Student: The target is a winged helix-turn-helix domain-containing protein from Planctomycetia, with this sequence: MAKKTATVPCLTSIGETAGAIWRALSKNGPMTMTKLIKDLGEQRDQVMLGLGWLARENKIDIVEDKRSRVVSLT
The starting nanobody is: QVQLVESGGALVQPGGSLRLSCAASGFPINTYLSRWYRQAPGKEREWVAGMTPKRGRTSYEDSVKGRFTISRDDARNTVYLQMNSLKPEDTAVYYCNVLDDDEYWGQGTQVTVSS

Folding the sequences together gives this model.
Amino acid sequence: MAKKTATVPCLTSIGETAGAIWRALSKNGPMTMTKLIKDLGEQRDQVMLGLGWLARENKIDIVEDKRSRVVSLT
Amino acid sequence: QVQLVESGGALVQPGGSLRLSCAASGFPINTYLSRWYRQAPGKEREWVAGMTPKRGRTSYEDSVKGRFTISRDDARNTVYLQMNSLKPEDTAVYYCNVLDDDEYWGQGTQVTVSS
């Protein structure tokens, strides 16, 4: 009997993470990516997908320098 | 040792202006994300303005856009908040904050906008 792994819809999961990111930035203002990941308590890869979602929607800016990335709402 | 010292808080009339300063020691201020927060009595602390490291891209909470300006003087290692067209609703303790891997707060400076 082959078990079929339940497929979590990619868009639903990423959308929920994007929402969590948006709420954190709305409350706290700009955050470094490290602080954002730490505060959300989600896996780093999942947070990156959520950031990609928000970036595609033109809702965030990411500014990089040598040490850090800063994420802010547009 | 990292320290942030705010100054410039005062009592001002509505429509007035005030410039807050946040002098940093122990690190170059332009290597951190700089932010201003405020907390009115009985309310949660809220973000007001931010400035990215190095390039200094600014951002503002909606209610202060066009009235407040964050700026930075790297030679003096100081971040400023210029506050114009002050309203009674701006009354709060204002806090300077910096963030990289670690987060540091100043002690706060009281701004009171009242007739």

Tutor: Every structure and binding outcome here is predicted from models of the complex, not measured.

Student: Numbering sequentially along each chain, what does serine in place of Pro53 do? That CDR2 proline only grazes the target's Asp65, Ser68 and Val70.

Tutor: Predicted binding is about the same, so the starting design remains the incumbent, the best so far. Ser53 hydrogen-bonds to Asp65 through both side chain and backbone, and the binder's Lys54 adds a backbone bond there. These may merely replace bonds to water.

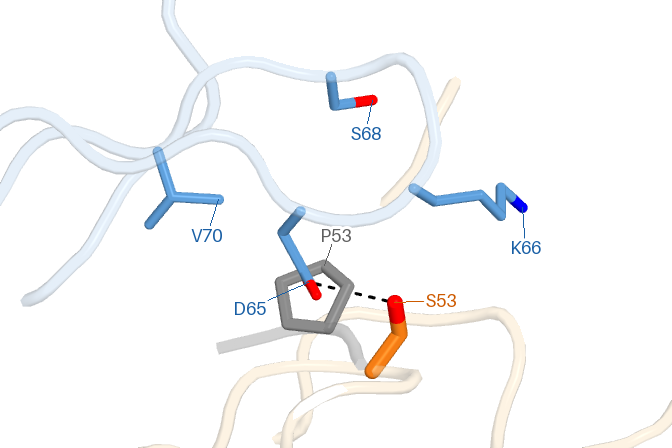
Serine in place of Pro53 near the target's Asp65 and Val70, with the old side chain gray, the new one orange and target residues blue. Throughout, dashed lines are the polar contacts of just the one model drawn; a bond that most other predictions lack is treated as absent in the text.

Student: What about isoleucine in place of Ser59, which brushes the target's Pro30, with tryptophan in place of Asp101, a CDR3 residue with no steady contact?

Tutor: The predicted effect is neutral, and neither is kept. Ile59 packs on the target's Pro30 and Ser72, Trp101 on Thr34, and the binder's Leu33 reaches Thr32. The contacts don't explain why this brings no gain.

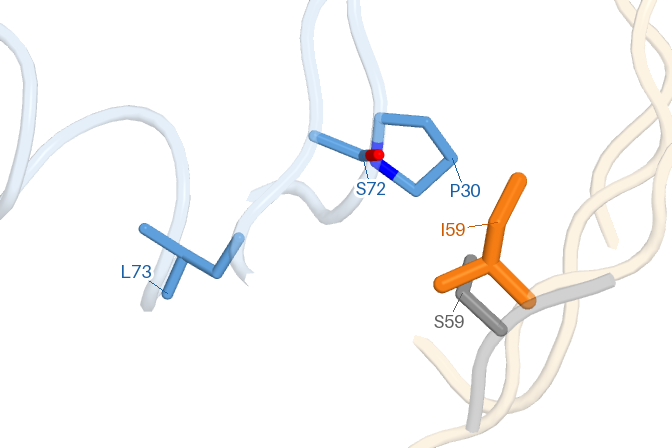
Isoleucine in place of Ser59, with the target's Pro30 and Ser72.

Student: And valine in place of Arg57? That CDR2 arginine rests against Val63 on a target strand.

Tutor: This variant is predicted to bind better and becomes the incumbent. Val57 touches the same Val63, so the benefit may come from shedding a long, flexible, charged side chain beside a hydrophobic residue.

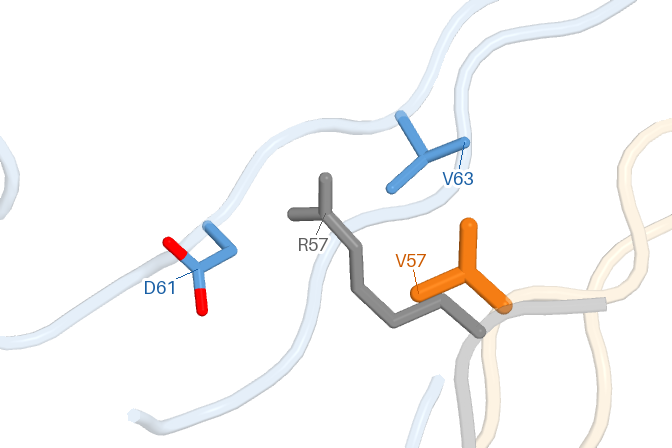
Valine in place of Arg57, with the target's Asp61 and Val63.

Student: Next come arginine in place of Thr52 and aspartate in place of Leu99. Thr52 contacts the target's Val63 and Val70, while Leu99, in CDR3, contacts Thr32 and Lys35.

Tutor: The predicted effect is strongly negative, with no reliable docking. Both mutations put charge where an uncharged side chain packed, so either could be responsible.

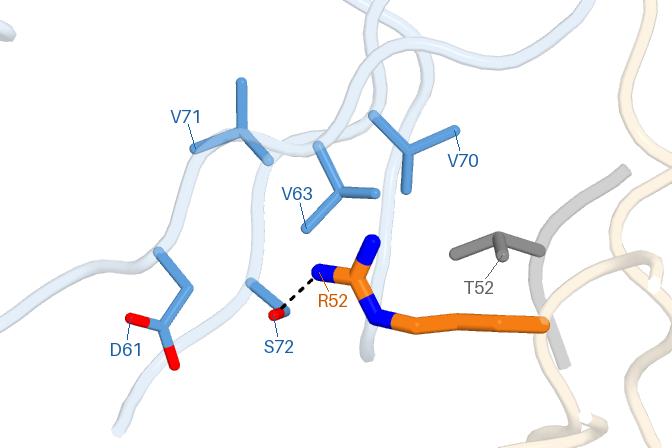
Arginine in place of Thr52, with the target's Val63 and Val70.

Student: Suppose we have arginine in place of Pro53, which now lies against the target's Val70, and alanine in place of Leu99, the partner of Thr32 and Lys35?

Tutor: That is predicted to bind far worse, and the model cannot place it with confidence. Arginine may crowd the loop, or alanine may be too small to supply leucine's packing.

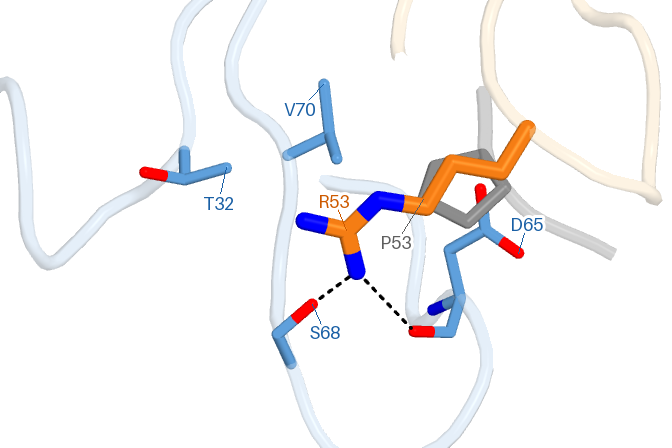
Arginine in place of Pro53, with the target's Asp65, Ser68 and Val70.

Student: How about aspartate in place of Glu103? This CDR3 glutamate forms a salt bridge with Lys35 on a target helix.

Tutor: The predicted effect is large and negative, leaving no trustworthy complex. Aspartate keeps the charge but is one methylene shorter, so it probably reaches the lysine poorly. A conservative mutation can be costly when geometry matters.

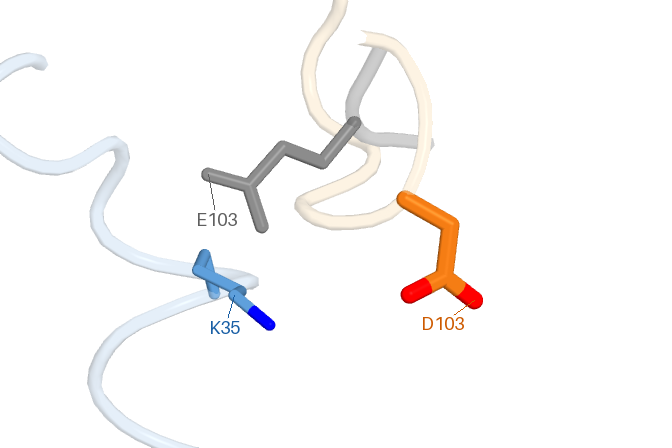
Aspartate in place of Glu103 near the target's Lys35, with the variant overlaid on the earlier design's pose.

Student: Take threonine in place of Arg35 and tryptophan in place of Arg55. The binder's Arg35, in CDR1, hydrogen-bonds to the backbone of the target's Asn28 and Pro30, and Arg55 leans on Val63.

Tutor: The pair is predicted to bind much worse, with no dependable placement. Threonine is probably too short to make those backbone bonds, though the bulky tryptophan could also be at fault.

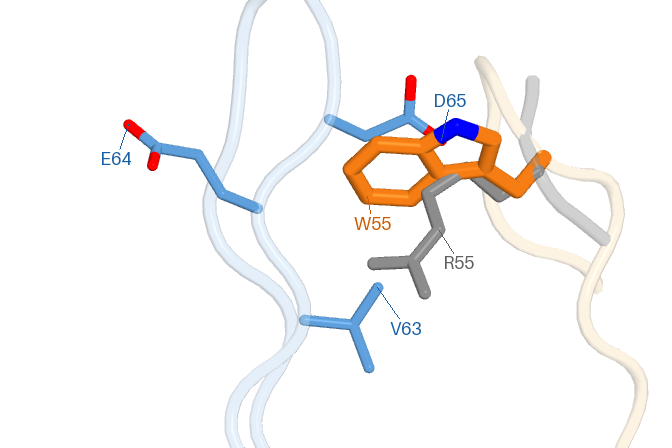
Tryptophan in place of Arg55, with the target's Val63, Glu64 and Asp65.

Student: What of alanine in place of Pro53 and aspartate in place of Lys54? They sit against the target's Val70 and Asp65, respectively.

Tutor: The predicted effect is positive, and both join Val57 in the incumbent. Both new residues hydrogen-bond to Asp65 through their backbones, and Ala53 touches the target's Lys66. The binder's Thr52 shifts from Val63 to Asp65, and its framework Glu44 forms a salt bridge with Lys27. Removing proline frees a backbone NH, but serine did that without benefit, and this pair cannot show which mutation helps. Notably, the gain comes despite Asp54 lying near the like-charged Asp65.

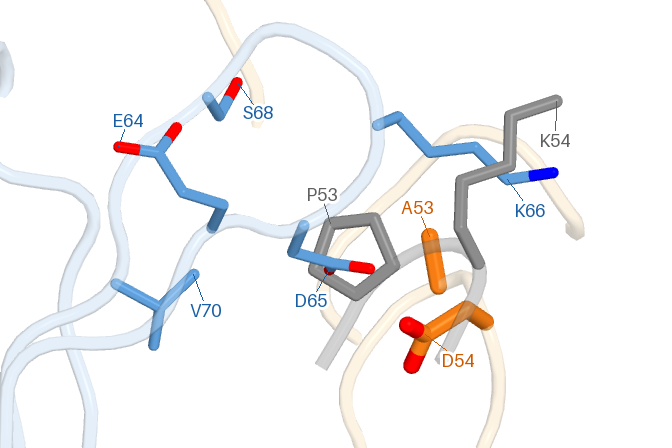
Alanine in place of Pro53 and aspartate in place of Lys54, with the target's Asp65, Lys66 and Val70.

Student: Then consider asparagine in place of Thr52, which packs on the target's Asp65, and histidine in place of Asp54, which bonds to it through the backbone.

Tutor: This variant is predicted to bind far worse. Both new residues still contact Asp65 and the backbone bond survives, while the binder's Val57 leaves Val63. Those small shifts hardly explain the drop.

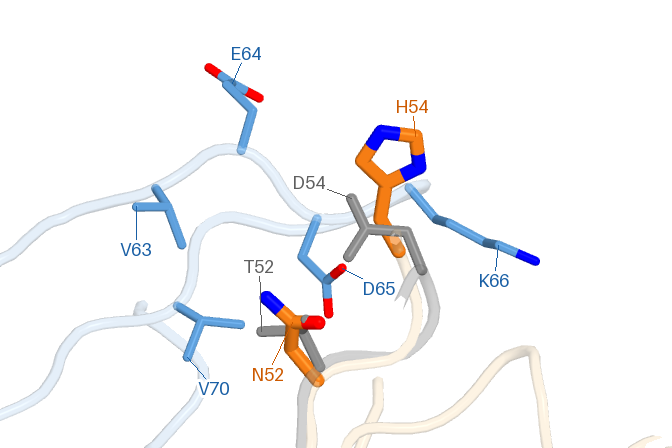
Asparagine in place of Thr52 and histidine in place of Asp54, with the target's Val63, Asp65 and Lys66.

Student: What happens with arginine in place of Ala53 plus aspartate in place of Glu103? Ala53 meets the target's Asp65 and Lys66, and Glu103 pairs with Lys35.

Tutor: A large negative effect is predicted, and the docking is uncertain. Asp103 did as much alone, so this says little about Arg53.

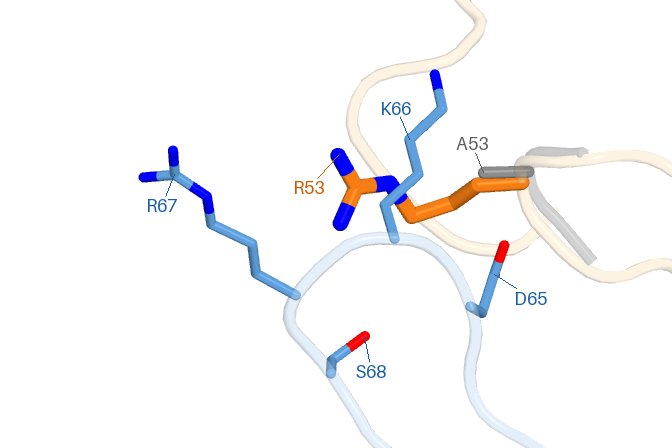
Arginine in place of Ala53, with the target's Asp65, Lys66 and Arg67.

Student: And lysine in place of Asp54, restoring the original residue? The aspartate has its backbone bond to the target's Asp65 and sits close to that negative charge.

Tutor: It is predicted to bind much worse. The backbone bond remains, the binder's Thr31 bonds to Lys66, and Arg55 engages Val63 and Glu64, but Ala53 loses Lys66. This isolates Asp54 as valuable alongside Ala53. Perhaps its charge suits the target's nearby Lys66 and Arg67, or it helps shape the binder's loop.

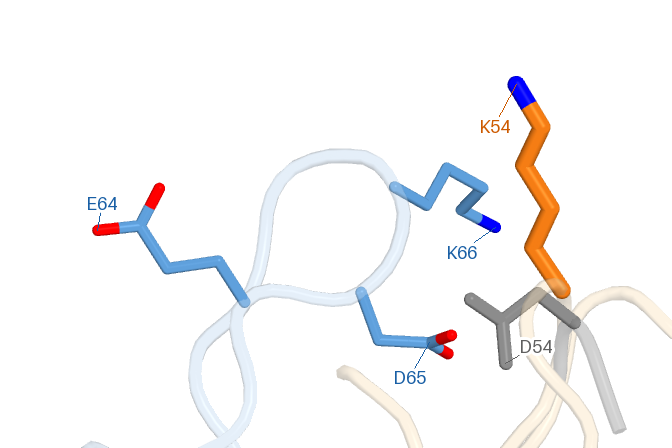
Lysine in place of Asp54, with the target's Glu64, Asp65 and Lys66.

Student: What does tyrosine in place of Ser59 do? The serine makes only glancing contact with the target's Pro30.

Tutor: Here the predicted effect is positive, and Tyr59 enters the incumbent. It packs across the target's Pro30, Val70 and Ser72. The binder's Arg55 gains a backbone bond to Asp65, while Ala53 leaves Lys66 and Val57 leaves Val63. The broad ring probably covers this patch better than isoleucine, which missed Val70, although that variant carried another mutation too.

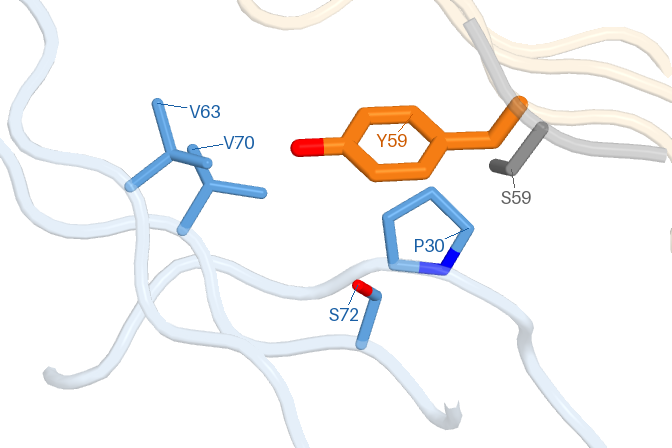
Tyrosine in place of Ser59, with the target's Pro30, Val70 and Ser72.

Student: How does tryptophan in place of Leu33 fare? This CDR1 leucine nestles against the target's Pro30, Met31 and Val70.

Tutor: It is predicted to bind far worse, and no convincing complex emerges. Leucine probably fills that space already, leaving no room for an indole ring.

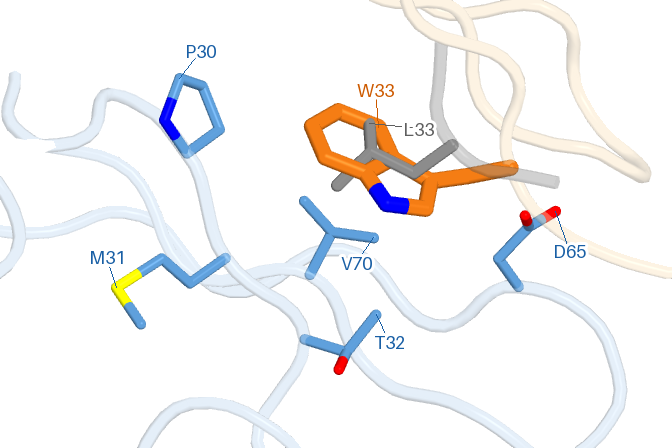
Tryptophan in place of Leu33, with the target's Pro30, Met31 and Val70.

Student: Consider isoleucine in place of Arg55 with proline in place of Glu103. Arg55 touches the target's Val63 and bonds to Glu64 and Asp65, while Glu103 holds the Lys35 salt bridge.

Tutor: The predicted effect is sharply negative. Ile55 keeps the Val63 contact and the Asp65 bond but loses Glu64, and Pro103 scarcely reaches Lys35. The binder's Asp100 picks up Thr32, but Leu99 comes away from Thr32 and Lys35, and framework Tyr37 stops packing on Asn28. The missing salt bridge is a plausible cause, given the Asp103 result, but either mutation may contribute.

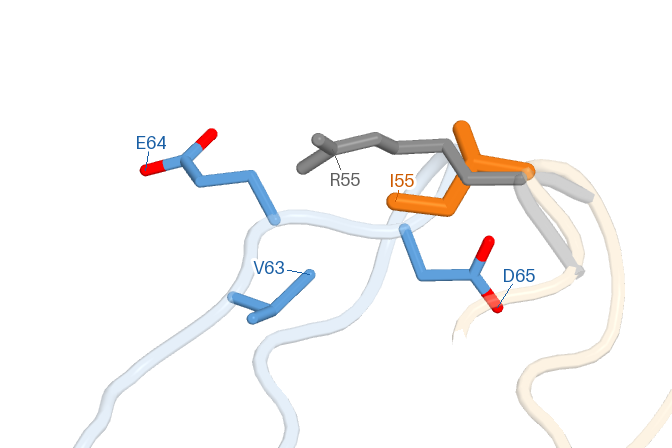
Isoleucine in place of Arg55, with the target's Val63, Glu64 and Asp65.

Student: What about arginine in place of Asp54, which now touches the target's Lys66 besides bonding to Asp65?

Tutor: This one is predicted to bind worse. Arg54 keeps both contacts, while the binder's Tyr59 slips off Val70. As with lysine, a long, positive side chain may be unwelcome beside Lys66.

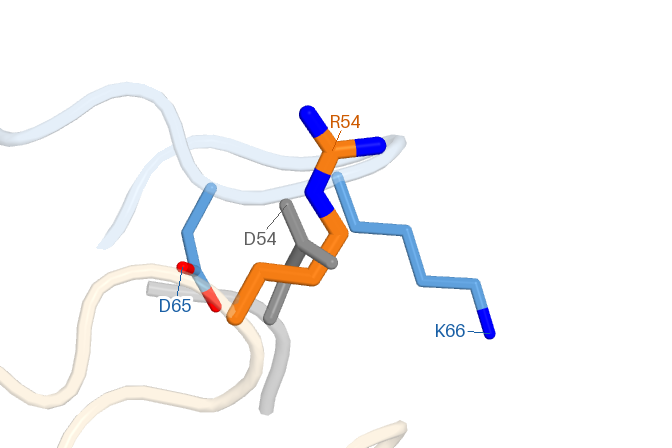
Arginine in place of Asp54, with the target's Asp65 and Lys66.

Student: Next are threonine in place of Pro28 and valine in place of Leu99. The binder's Pro28, in CDR1, has no lasting contact, while Leu99 packs on the target's Met31, Thr32 and Lys35.

Tutor: Predicted binding is essentially unchanged, so the incumbent stays. Thr28 also makes no steady contact, and Val99 retains only Lys35. The binder's Leu33 takes up Thr32 and Glu103 packs on Lys35, which may compensate for the smaller side chain.

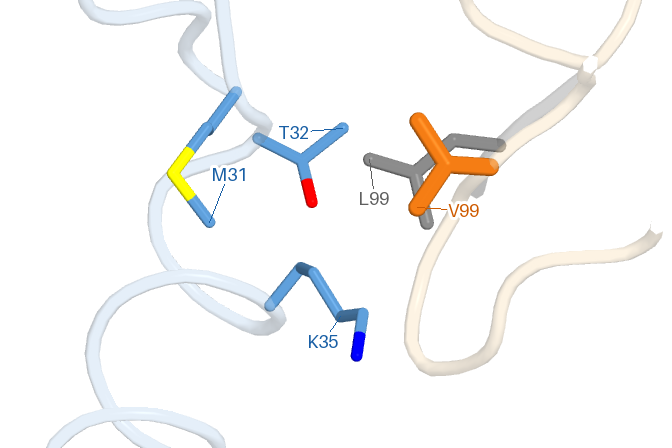
Valine in place of Leu99, with the target's Met31, Thr32 and Lys35.

Student: And lysine in place of Leu99, at that same patch of Met31, Thr32 and Lys35?

Tutor: The predicted effect is strongly negative. Lys99 finds no stable contact, and the binder's Leu33 and Tyr37 lose their packing on Val70 and Asn28. It probably gives up hydrophobic packing while being repelled by the target's Lys35.

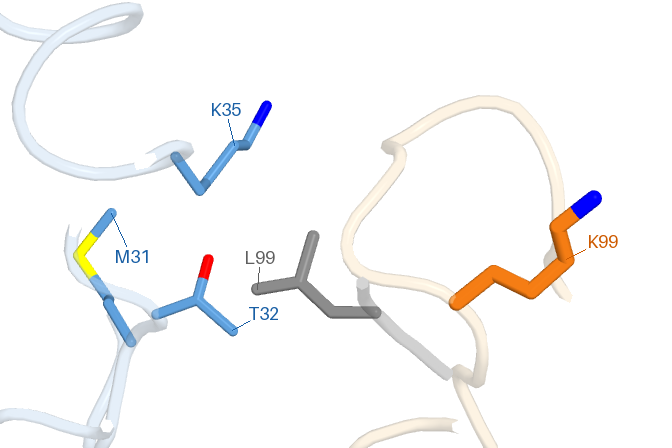
Lysine in place of Leu99, with the target's Met31, Thr32 and Lys35.

Student: Which design comes out best overall?

Tutor: The one carrying Ala53, Asp54, Val57 and Tyr59, all in CDR2. It is predicted to bind far better than the start, with a confidently modelled interface: QVQLVESGGALVQPGGSLRLSCAASGFPINTYLSRWYRQAPGKEREWVAGMTADRGVTYYEDSVKGRFTISRDDARNTVYLQMNSLKPEDTAVYYCNVLDDDEYWGQGTQVTVSS

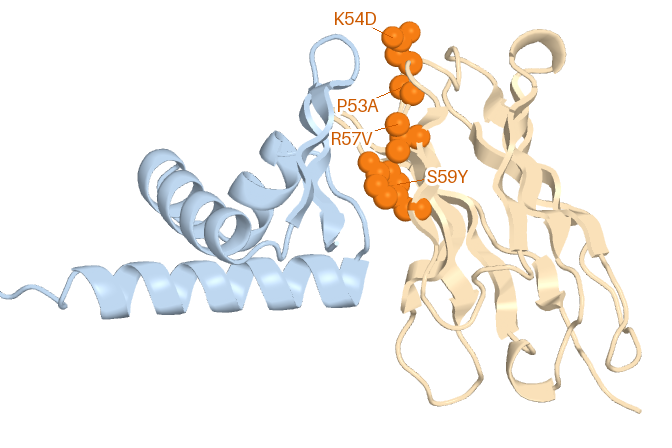
The whole final complex, with the target pale blue, the binder pale orange and side chains that differ from the start as orange spheres.

Student: So what does this target want from a binder?

Tutor: The predictions favor close packing around the target's Pro30 and Val70, with leucine at binder position 33 and tyrosine at 59. The binder's Arg35 and Tyr37 hydrogen-bond to the backbone of the target's Asn28 to Pro30 stretch, and Trp47 packs against it, though none of these is mutated alone.

At the target's Asp65, they favor a CDR2 loop offering backbone hydrogen bonds through Ala53, Asp54 and Arg55, supported by Thr52. Valine is preferred to arginine at binder position 57, even though its Val63 contact does not persist.

At the target's Lys35, they favor a branched hydrophobic residue at binder position 99, leucine or perhaps valine, and glutamate at 103 for its reach.

They disfavor tryptophan at 33, lysine or arginine at 54, lysine at 99 and a shorter acid at 103. Extra contacts alone do not ensure better predicted binding, so each side chain's size and charge should suit its whole neighborhood.